# Exploring a minibinder's interface with a DUF6916 protein

The target is a DUF6916 family protein from *Roseateles*.

Target sequence: MEPSYPQHQTFAPLLGERFELQYAGGETLSAELIEARPLGKAWLEGGRAPFSLLFKGPSAPALPQQIFRLAHPALQALDVFLVPVEAHADGVRYEAVFN

Starting binder: LSREEERQLHAYLNQVVAELATSEEAEELAELYMKLMAENPHATFDEMMEMFKELVEEFPEAQRQ

In silico complex, binder last:
Amino acid sequence: MEPSYPQHQTFAPLLGERFELQYAGGETLSAELIEARPLGKAWLEGGRAPFSLLFKGPSAPALPQQIFRLAHPALQALDVFLVPVEAHADGVRYEAVFN
Amino acid sequence: LSREEERQLHAYLNQVVAELATSEEAEELAELYMKLMAENPHATFDEMMEMFKELVEEFPEAQRQ
């Protein structure tokens, strides 16, 4: 049985792999999963342990926070709120947080 | 709101988004969340989380009207 909600273990094996991020009515951007990081203990008693993902996209375009539809061959496509958190010469980093 | 508090709100948003049927619904909810944040710059984390949960409870019906 496959979980419908992502967990840290869903993404950890995919570090370094490229995802397609669909936005703005069908436009896509390719980004590399560069970090999958546990954020400590559950924020709510009995809840799931939180984690973050960091994706590195191209330096241009730099996109605002919004929903992206993430696609990777190993995963069912999912909608995720991503936030640009750093802009570097080699790309823009986008963070997603899950609990 | 601290960065950590924002992360908690974003995680809740992602939790709700995972249950929505379409990307259009997810996009609409995220826009409402961002508007709520912009309209309430002085709300505490507890106040913002409460308001966002209320928004989520009304979301499908509000979009149909």

All structures and outcomes here were computed, with each change judged by its modelled interface rather than by experiment.

## The first helix and its surroundings

The first mutant put phenylalanine in place of the binder's Glu4, tryptophan in place of Ala11 and asparagine in place of Met34. Predicted binding was weaker. Phe4 leaned on the target's Trp43, Trp11 reached its Leu44, and Asn34 hydrogen-bonded to its Gln65, but the binder's Gln15 left the target's Tyr5. Tryptophan may have been too bulky where alanine had nestled against the target's Trp43, Val97, Phe98 and Asn99.

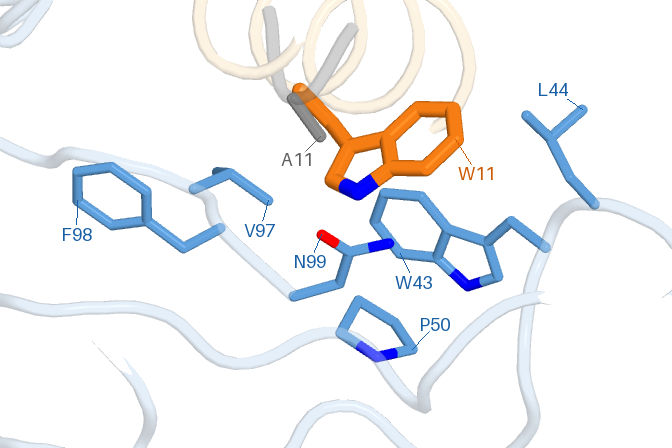
Tryptophan in place of Ala11 near Trp43, Val97 and Phe98, with the old side chain gray, the new one orange and target residues blue. Dashes in these pictures mark polar contacts in a single prediction; the text follows the consensus of the predictions, so the two can differ.

Glycine in place of Glu19, with methionine in place of both Phe52 and Lys53, left predicted binding about the same. None of these binder positions touched the target steadily, before or after.

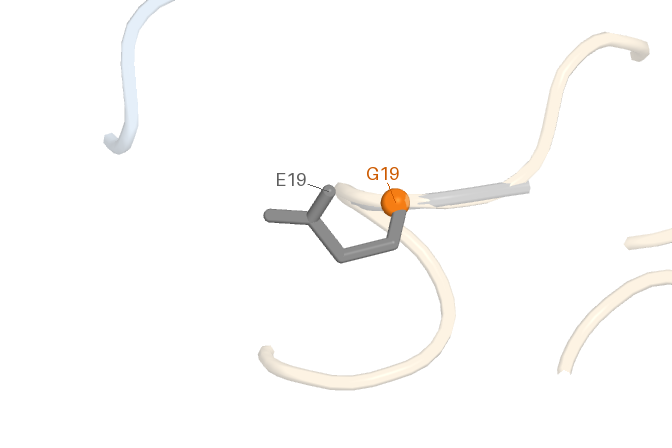
Glycine in place of Glu19, with no target residue close enough to draw.

With arginine in place of both Gln8 and His10, and isoleucine in place of Glu27, predicted binding was stronger. Arg10 kept histidine's contact with the target's Phe81, extended to Val83 and formed a salt bridge with Glu95. Ile27 gave the target's Ile67 a hydrophobic neighbor, while Arg8 lay against the target's Trp43 as glutamine had. The salt bridge and the greasier contact were both plausible contributors. This mutant became the baseline.

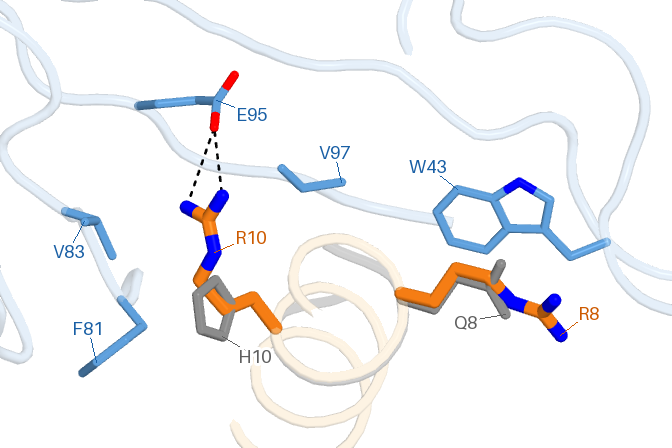
Arginine in place of His10 and Gln8, with the target's Trp43, Phe81, Val83 and Glu95.

Predicted binding became much weaker with tyrosine in place of Arg10, proline in place of Ala26 and tyrosine in place of Ala30. Tyr10 gave up the salt bridge to the target's Glu95, although Tyr30 found a hydrogen bond to its Gln65 backbone. Proline, a poor fit within helices, only grazed the target's Ile67 and Asp79, and the binder's Ser23 lost its hydrogen bond to that aspartate.

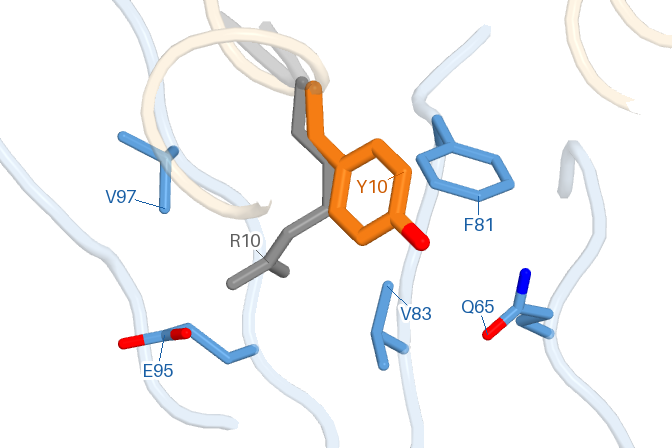
Tyrosine in place of Arg10, beside the target's Phe81, Val83 and Glu95.

Glutamine in place of Arg8, together with arginine in place of Glu54, made little difference to predicted binding. Either residue at position 8 rested on the target's Trp43, and position 54 stayed clear of the interface. This suggested that Arg8 had contributed little to the earlier gain.

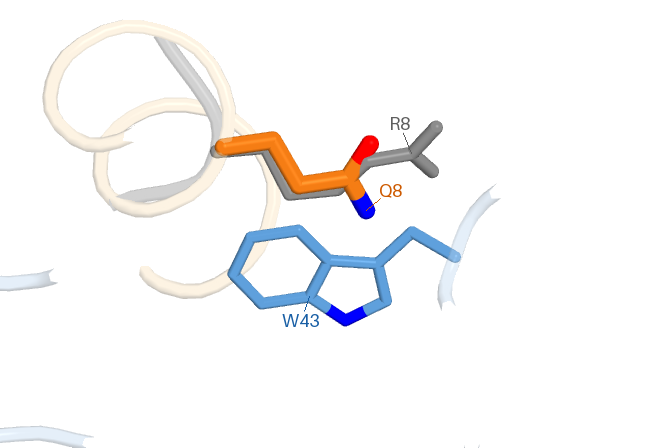
Glutamine in place of Arg8, next to the target's Trp43.

## Around the target's Tyr5, Ile67 and Phe81

The next mutant carried tyrosine in place of Gln15 and aspartate in place of Ala30, and its predicted binding was far weaker. Tyr15 still touched the target's Tyr5 but lacked glutamine's hydrogen bond to Arg48. Asp30 pressed a charge against the target's hydrophobic Ile67 and Phe81, probably at a cost, and the binder's Met34 lost touch with Phe81.

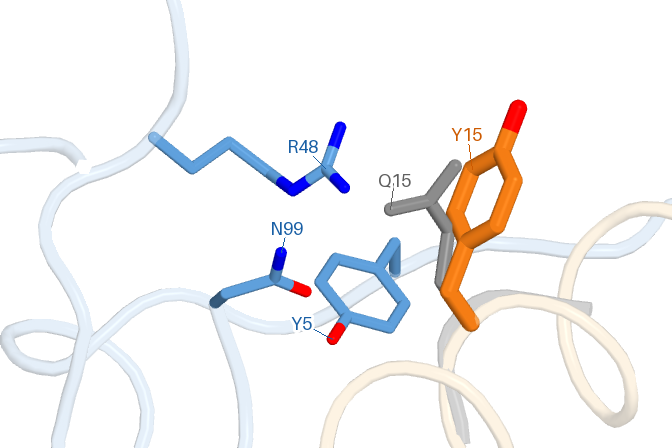
Tyrosine in place of Gln15, near the target's Tyr5, Arg48 and Asn99.

Lysine in place of Asn14 and serine in place of Ala26 weakened predicted binding sharply. The model could no longer place the binder reliably, so the new contacts were unknown. Asn14 had hydrogen-bonded to the backbone of the target's Phe81 and Val97. Its short amide can both donate and accept hydrogen bonds, which lysine cannot mimic, though the serine may also have mattered.

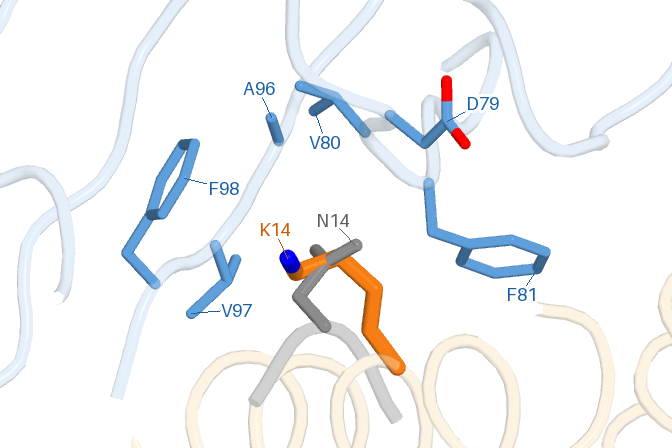
Lysine in place of Asn14, among the target's Phe81, Val97 and Phe98.

Tyrosine in place of Ala18, paired with leucine in place of Ala26, also gave much weaker predicted binding. Alanine 18 had touched only the target's Tyr5, whereas tyrosine spread from Pro3 to Pro6 and made backbone hydrogen bonds. However, the binder's Ser23 and Ile27 parted from the target's Asp79 and Ile67, as though leucine had propped the second helix away.

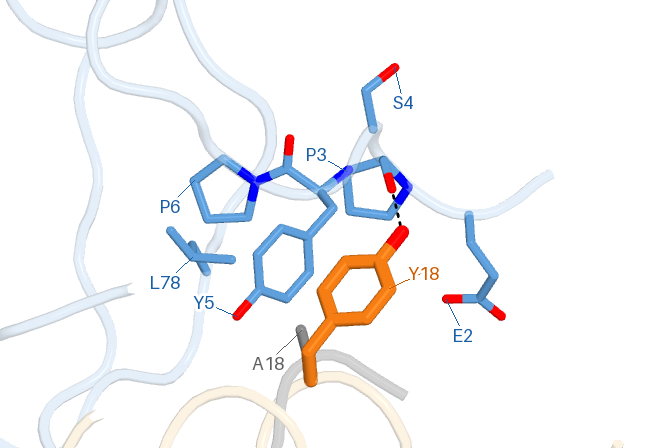
Tyrosine in place of Ala18, along the target's Pro3, Ser4, Tyr5 and Pro6.

## The charged neighbors, Glu95 and Arg48

Predicted binding weakened with lysine in place of Arg7 and valine in place of Ala30. Lysine preserved the salt bridge to the target's Glu95 but lost arginine's contact with Leu39 and hydrogen bond to Ser52. Val30 touched the same target residues as alanine, although its branched side chain may have crowded them.

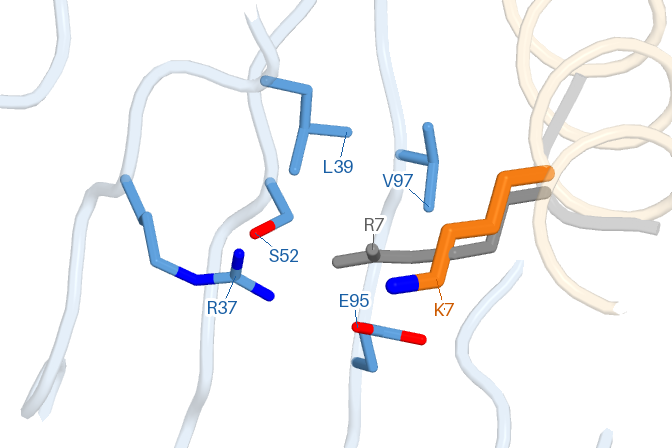
Lysine in place of Arg7, with the target's Leu39, Ser52, Glu95 and Val97.

Tyrosine in place of Arg10 returned, now with methionine in place of Ala30, and predicted binding was far weaker. The salt bridge from position 10 to the target's Glu95 was again missing. Met30 reached the target's Gln66, but the binder's Tyr33 and Met34 both came off Phe81, suggesting that added bulk displaced useful neighbors.

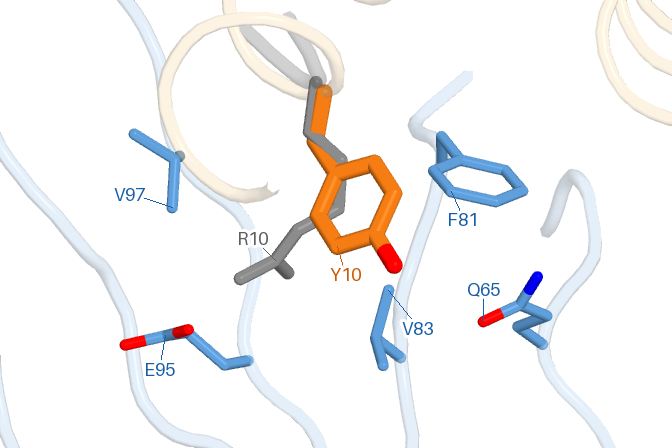
Tyrosine in place of Arg10, facing the target's Phe81, Val83 and Glu95.

Glutamate in place of Gln15 and arginine in place of Pro60 made predicted binding stronger. Glu15 stayed against the target's Tyr5 and turned a hydrogen bond with Arg48 into a salt bridge, adding complementary charge with little change in shape. Position 60 had no lasting target contact either way, making glutamate the likelier cause. Both replacements entered the baseline.

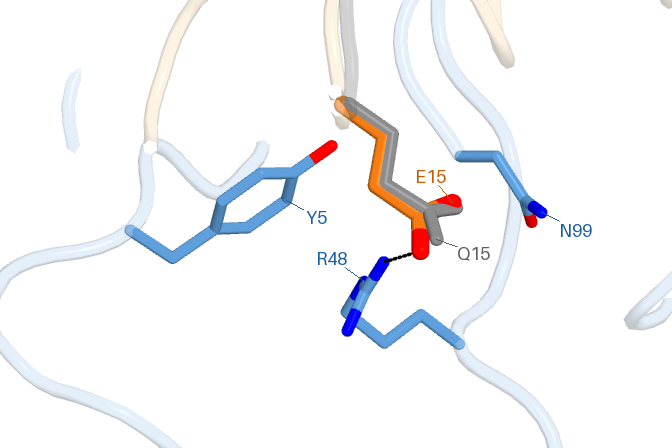
Glutamate in place of Gln15, beside the target's Tyr5, Arg48 and Asn99.

A mutant with tyrosine in place of Arg7, isoleucine in place of Val17 and leucine in place of Ala26 showed much weaker predicted binding. Tyr7 reached the target's Trp43 but offered Glu95 only a hydrogen bond instead of a salt bridge. Ile17 kept valine's partners, while Leu26 lost the target's Ile67. The binder's Arg10 and Asn14 no longer packed against the target's Phe81, and its Ser23 lost the bond to Asp79.

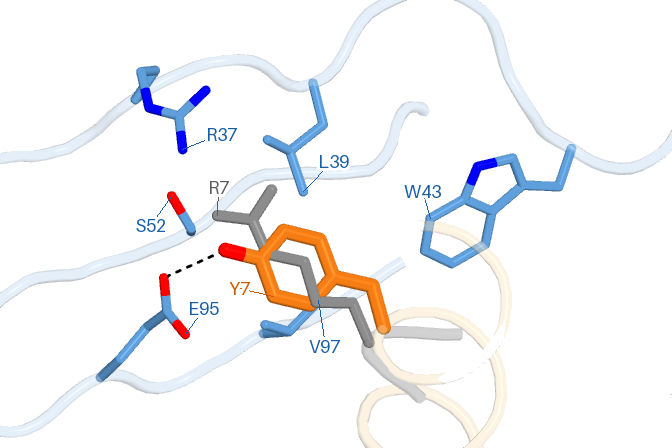
Tyrosine in place of Arg7, near the target's Leu39, Trp43, Glu95 and Val97.

Serine in place of Ala11 and aspartate in place of Glu15 left predicted binding essentially unchanged. Ser11 was small enough to keep alanine's neighbors, and Asp15 retained the salt bridge to the target's Arg48. Both hydrogen-bonded to the target's Asn99, and the binder's Glu19 engaged the target's Pro3 and Tyr5. These additions brought no clear benefit, so the baseline stood.

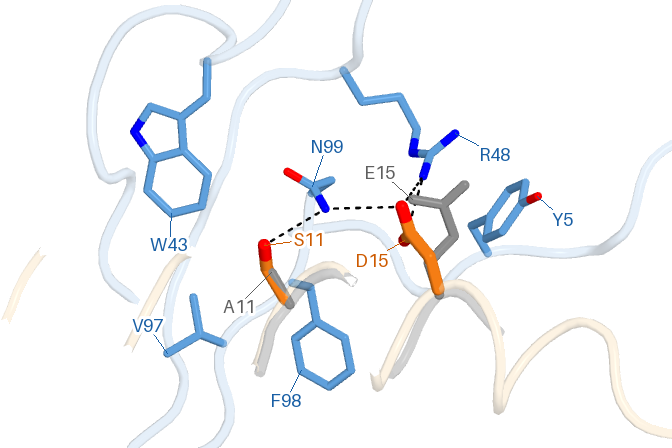
Serine in place of Ala11 and aspartate in place of Glu15, with the target's Trp43, Arg48 and Asn99.

## Across the binder's helices

Predicted binding barely moved with glutamine in place of Glu24, alanine in place of Glu50 and glutamate in place of Lys53. These binder positions, on the second and third helices, had no consistent target partners in either version.

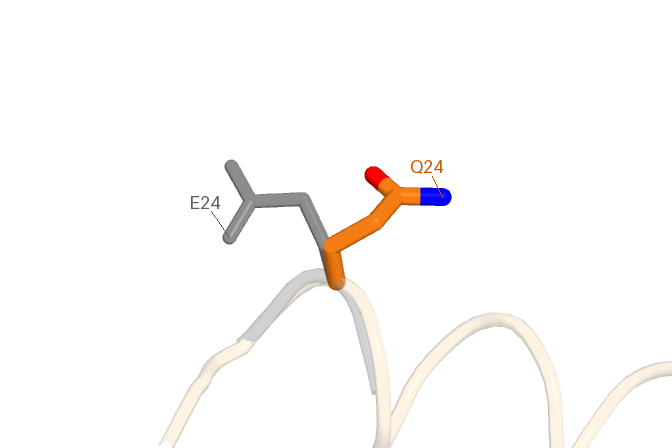
Glutamine in place of Glu24, with no target residue near enough to show.

Lysine in place of both Arg3 and Arg10, plus phenylalanine in place of Ala30, gave far weaker predicted binding. Position 3 had no steady contact, and Lys10 held the salt bridge to the target's Glu95 while losing Val83. Phe30 spread onto the target's Gln65 and Gln66, but the binder's Ile27 and Met34 lost Ile67 and Phe81, respectively. Crowding at position 30 was again a plausible cause.

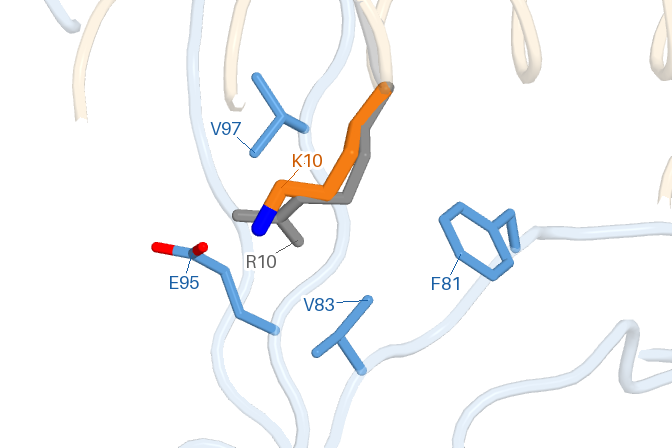
Lysine in place of Arg10, by the target's Phe81, Val83 and Glu95.

Another mutant combined lysine in place of Ala11, threonine in place of Val17 and aspartate in place of Tyr33. Predicted binding was much weaker, and no dependable bound arrangement emerged. Ala11 had sat against the target's Trp43, Val17 against its Ile67, and Tyr33 against its Phe81. Each replacement brought charge or polarity to a hydrophobic contact, but their effects could not be separated.

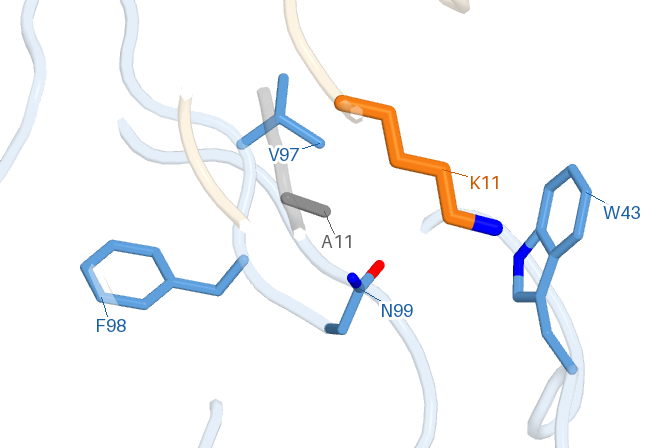
Lysine in place of Ala11, among the target's Trp43, Val97, Phe98 and Asn99.

With alanine in place of Glu15 and valine in place of Ala26, predicted binding was far weaker. Ala15 still touched the target's Tyr5 but could not pair with Arg48. Val26 kept alanine's partners, yet the binder's Ser23 and Ile27 lost their hold on the target's Asp79 and Ile67.

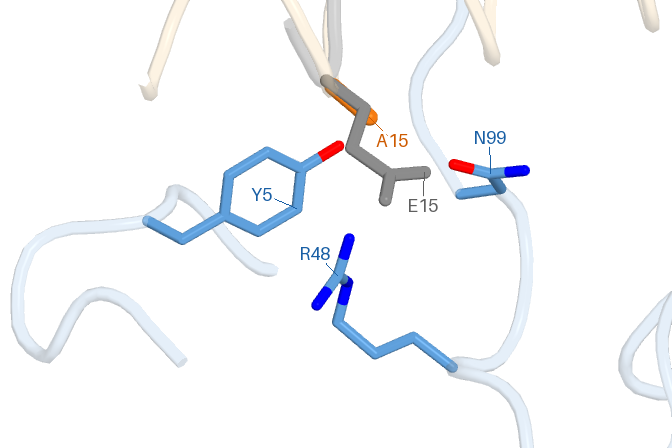
Alanine in place of Glu15, near the target's Tyr5 and Arg48.

Tyrosine in place of Glu15, again with valine in place of Ala26, weakened predicted binding too, though less severely. The salt bridge and the same second-helix contacts disappeared, and the binder's Asn14 stopped packing against the target's Phe81. Unlike alanine, tyrosine lay against the target's Arg48 as well as Tyr5, which may have softened the loss.

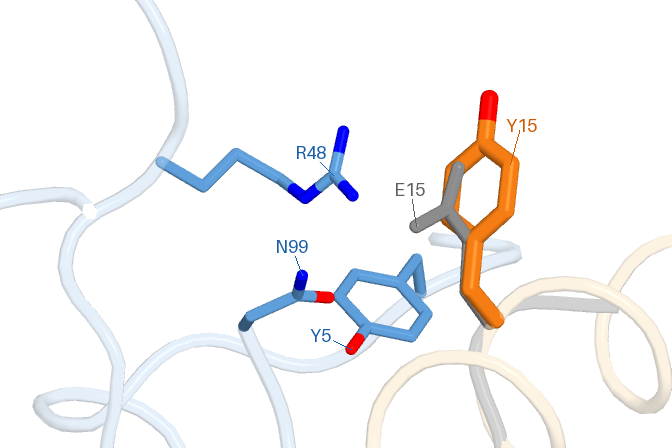
Tyrosine in place of Glu15, alongside the target's Tyr5 and Arg48.

Glycine in place of both Arg3 and Leu13 produced weaker predicted binding. Position 3 still made no steady contact, but removing leucine took a hydrophobic partner from the target's Phe81, and the binder's Asn14 lost its packing there too. Glycine's flexibility may also have loosened the helix.

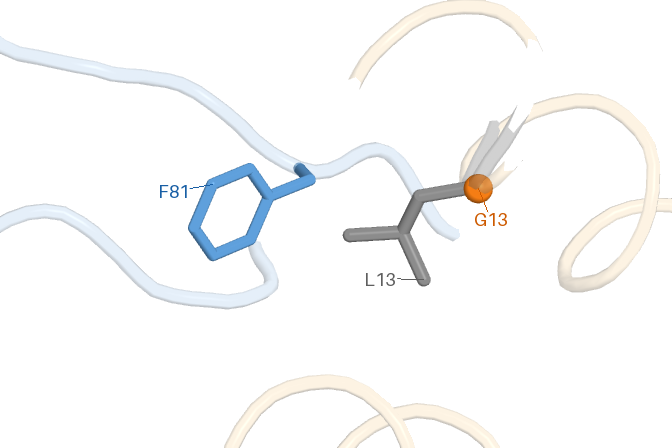
Glycine in place of Leu13, next to the target's Phe81.

## What the target wants from a binder

The best design carried arginine in place of Gln8, His10 and Pro60, glutamate in place of Gln15, and isoleucine in place of Glu27. Its predicted binding was far stronger than the starting binder's, with a confidently modelled interface.

Final binder: LSREEERRLRAYLNEVVAELATSEEAIELAELYMKLMAENPHATFDEMMEMFKELVEEFREAQRQ

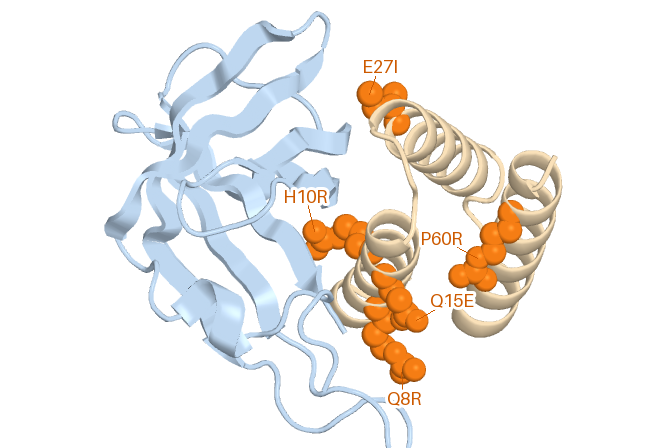
The final complex, with the target pale blue, the binder pale orange and side chains that differ from the start as orange spheres.

Replacements were always tested in groups, so preferences at single positions remain inferences. The predictions favor arginines at binder positions 7 and 10, facing the target's Glu95, and glutamate or aspartate at 15, facing its Arg48. Between them, they favor Asn14 for bonding to the target's backbone, and a small alanine or serine at 11.

The target's Ile67 and Phe81 appear to want hydrophobic cover from the binder's Leu13, Val17, Ile27, Tyr33 and Met34. Alanine is favored at binder positions 26 and 30, where every mutant with anything larger had weaker predicted binding, often losing neighboring contacts such as Ser23's hydrogen bond to the target's Asp79.

The predictions argue against adding bulk at those tight spots, giving up the salt bridges, or putting charge against the hydrophobic patch, even when a new side chain picks up contacts of its own.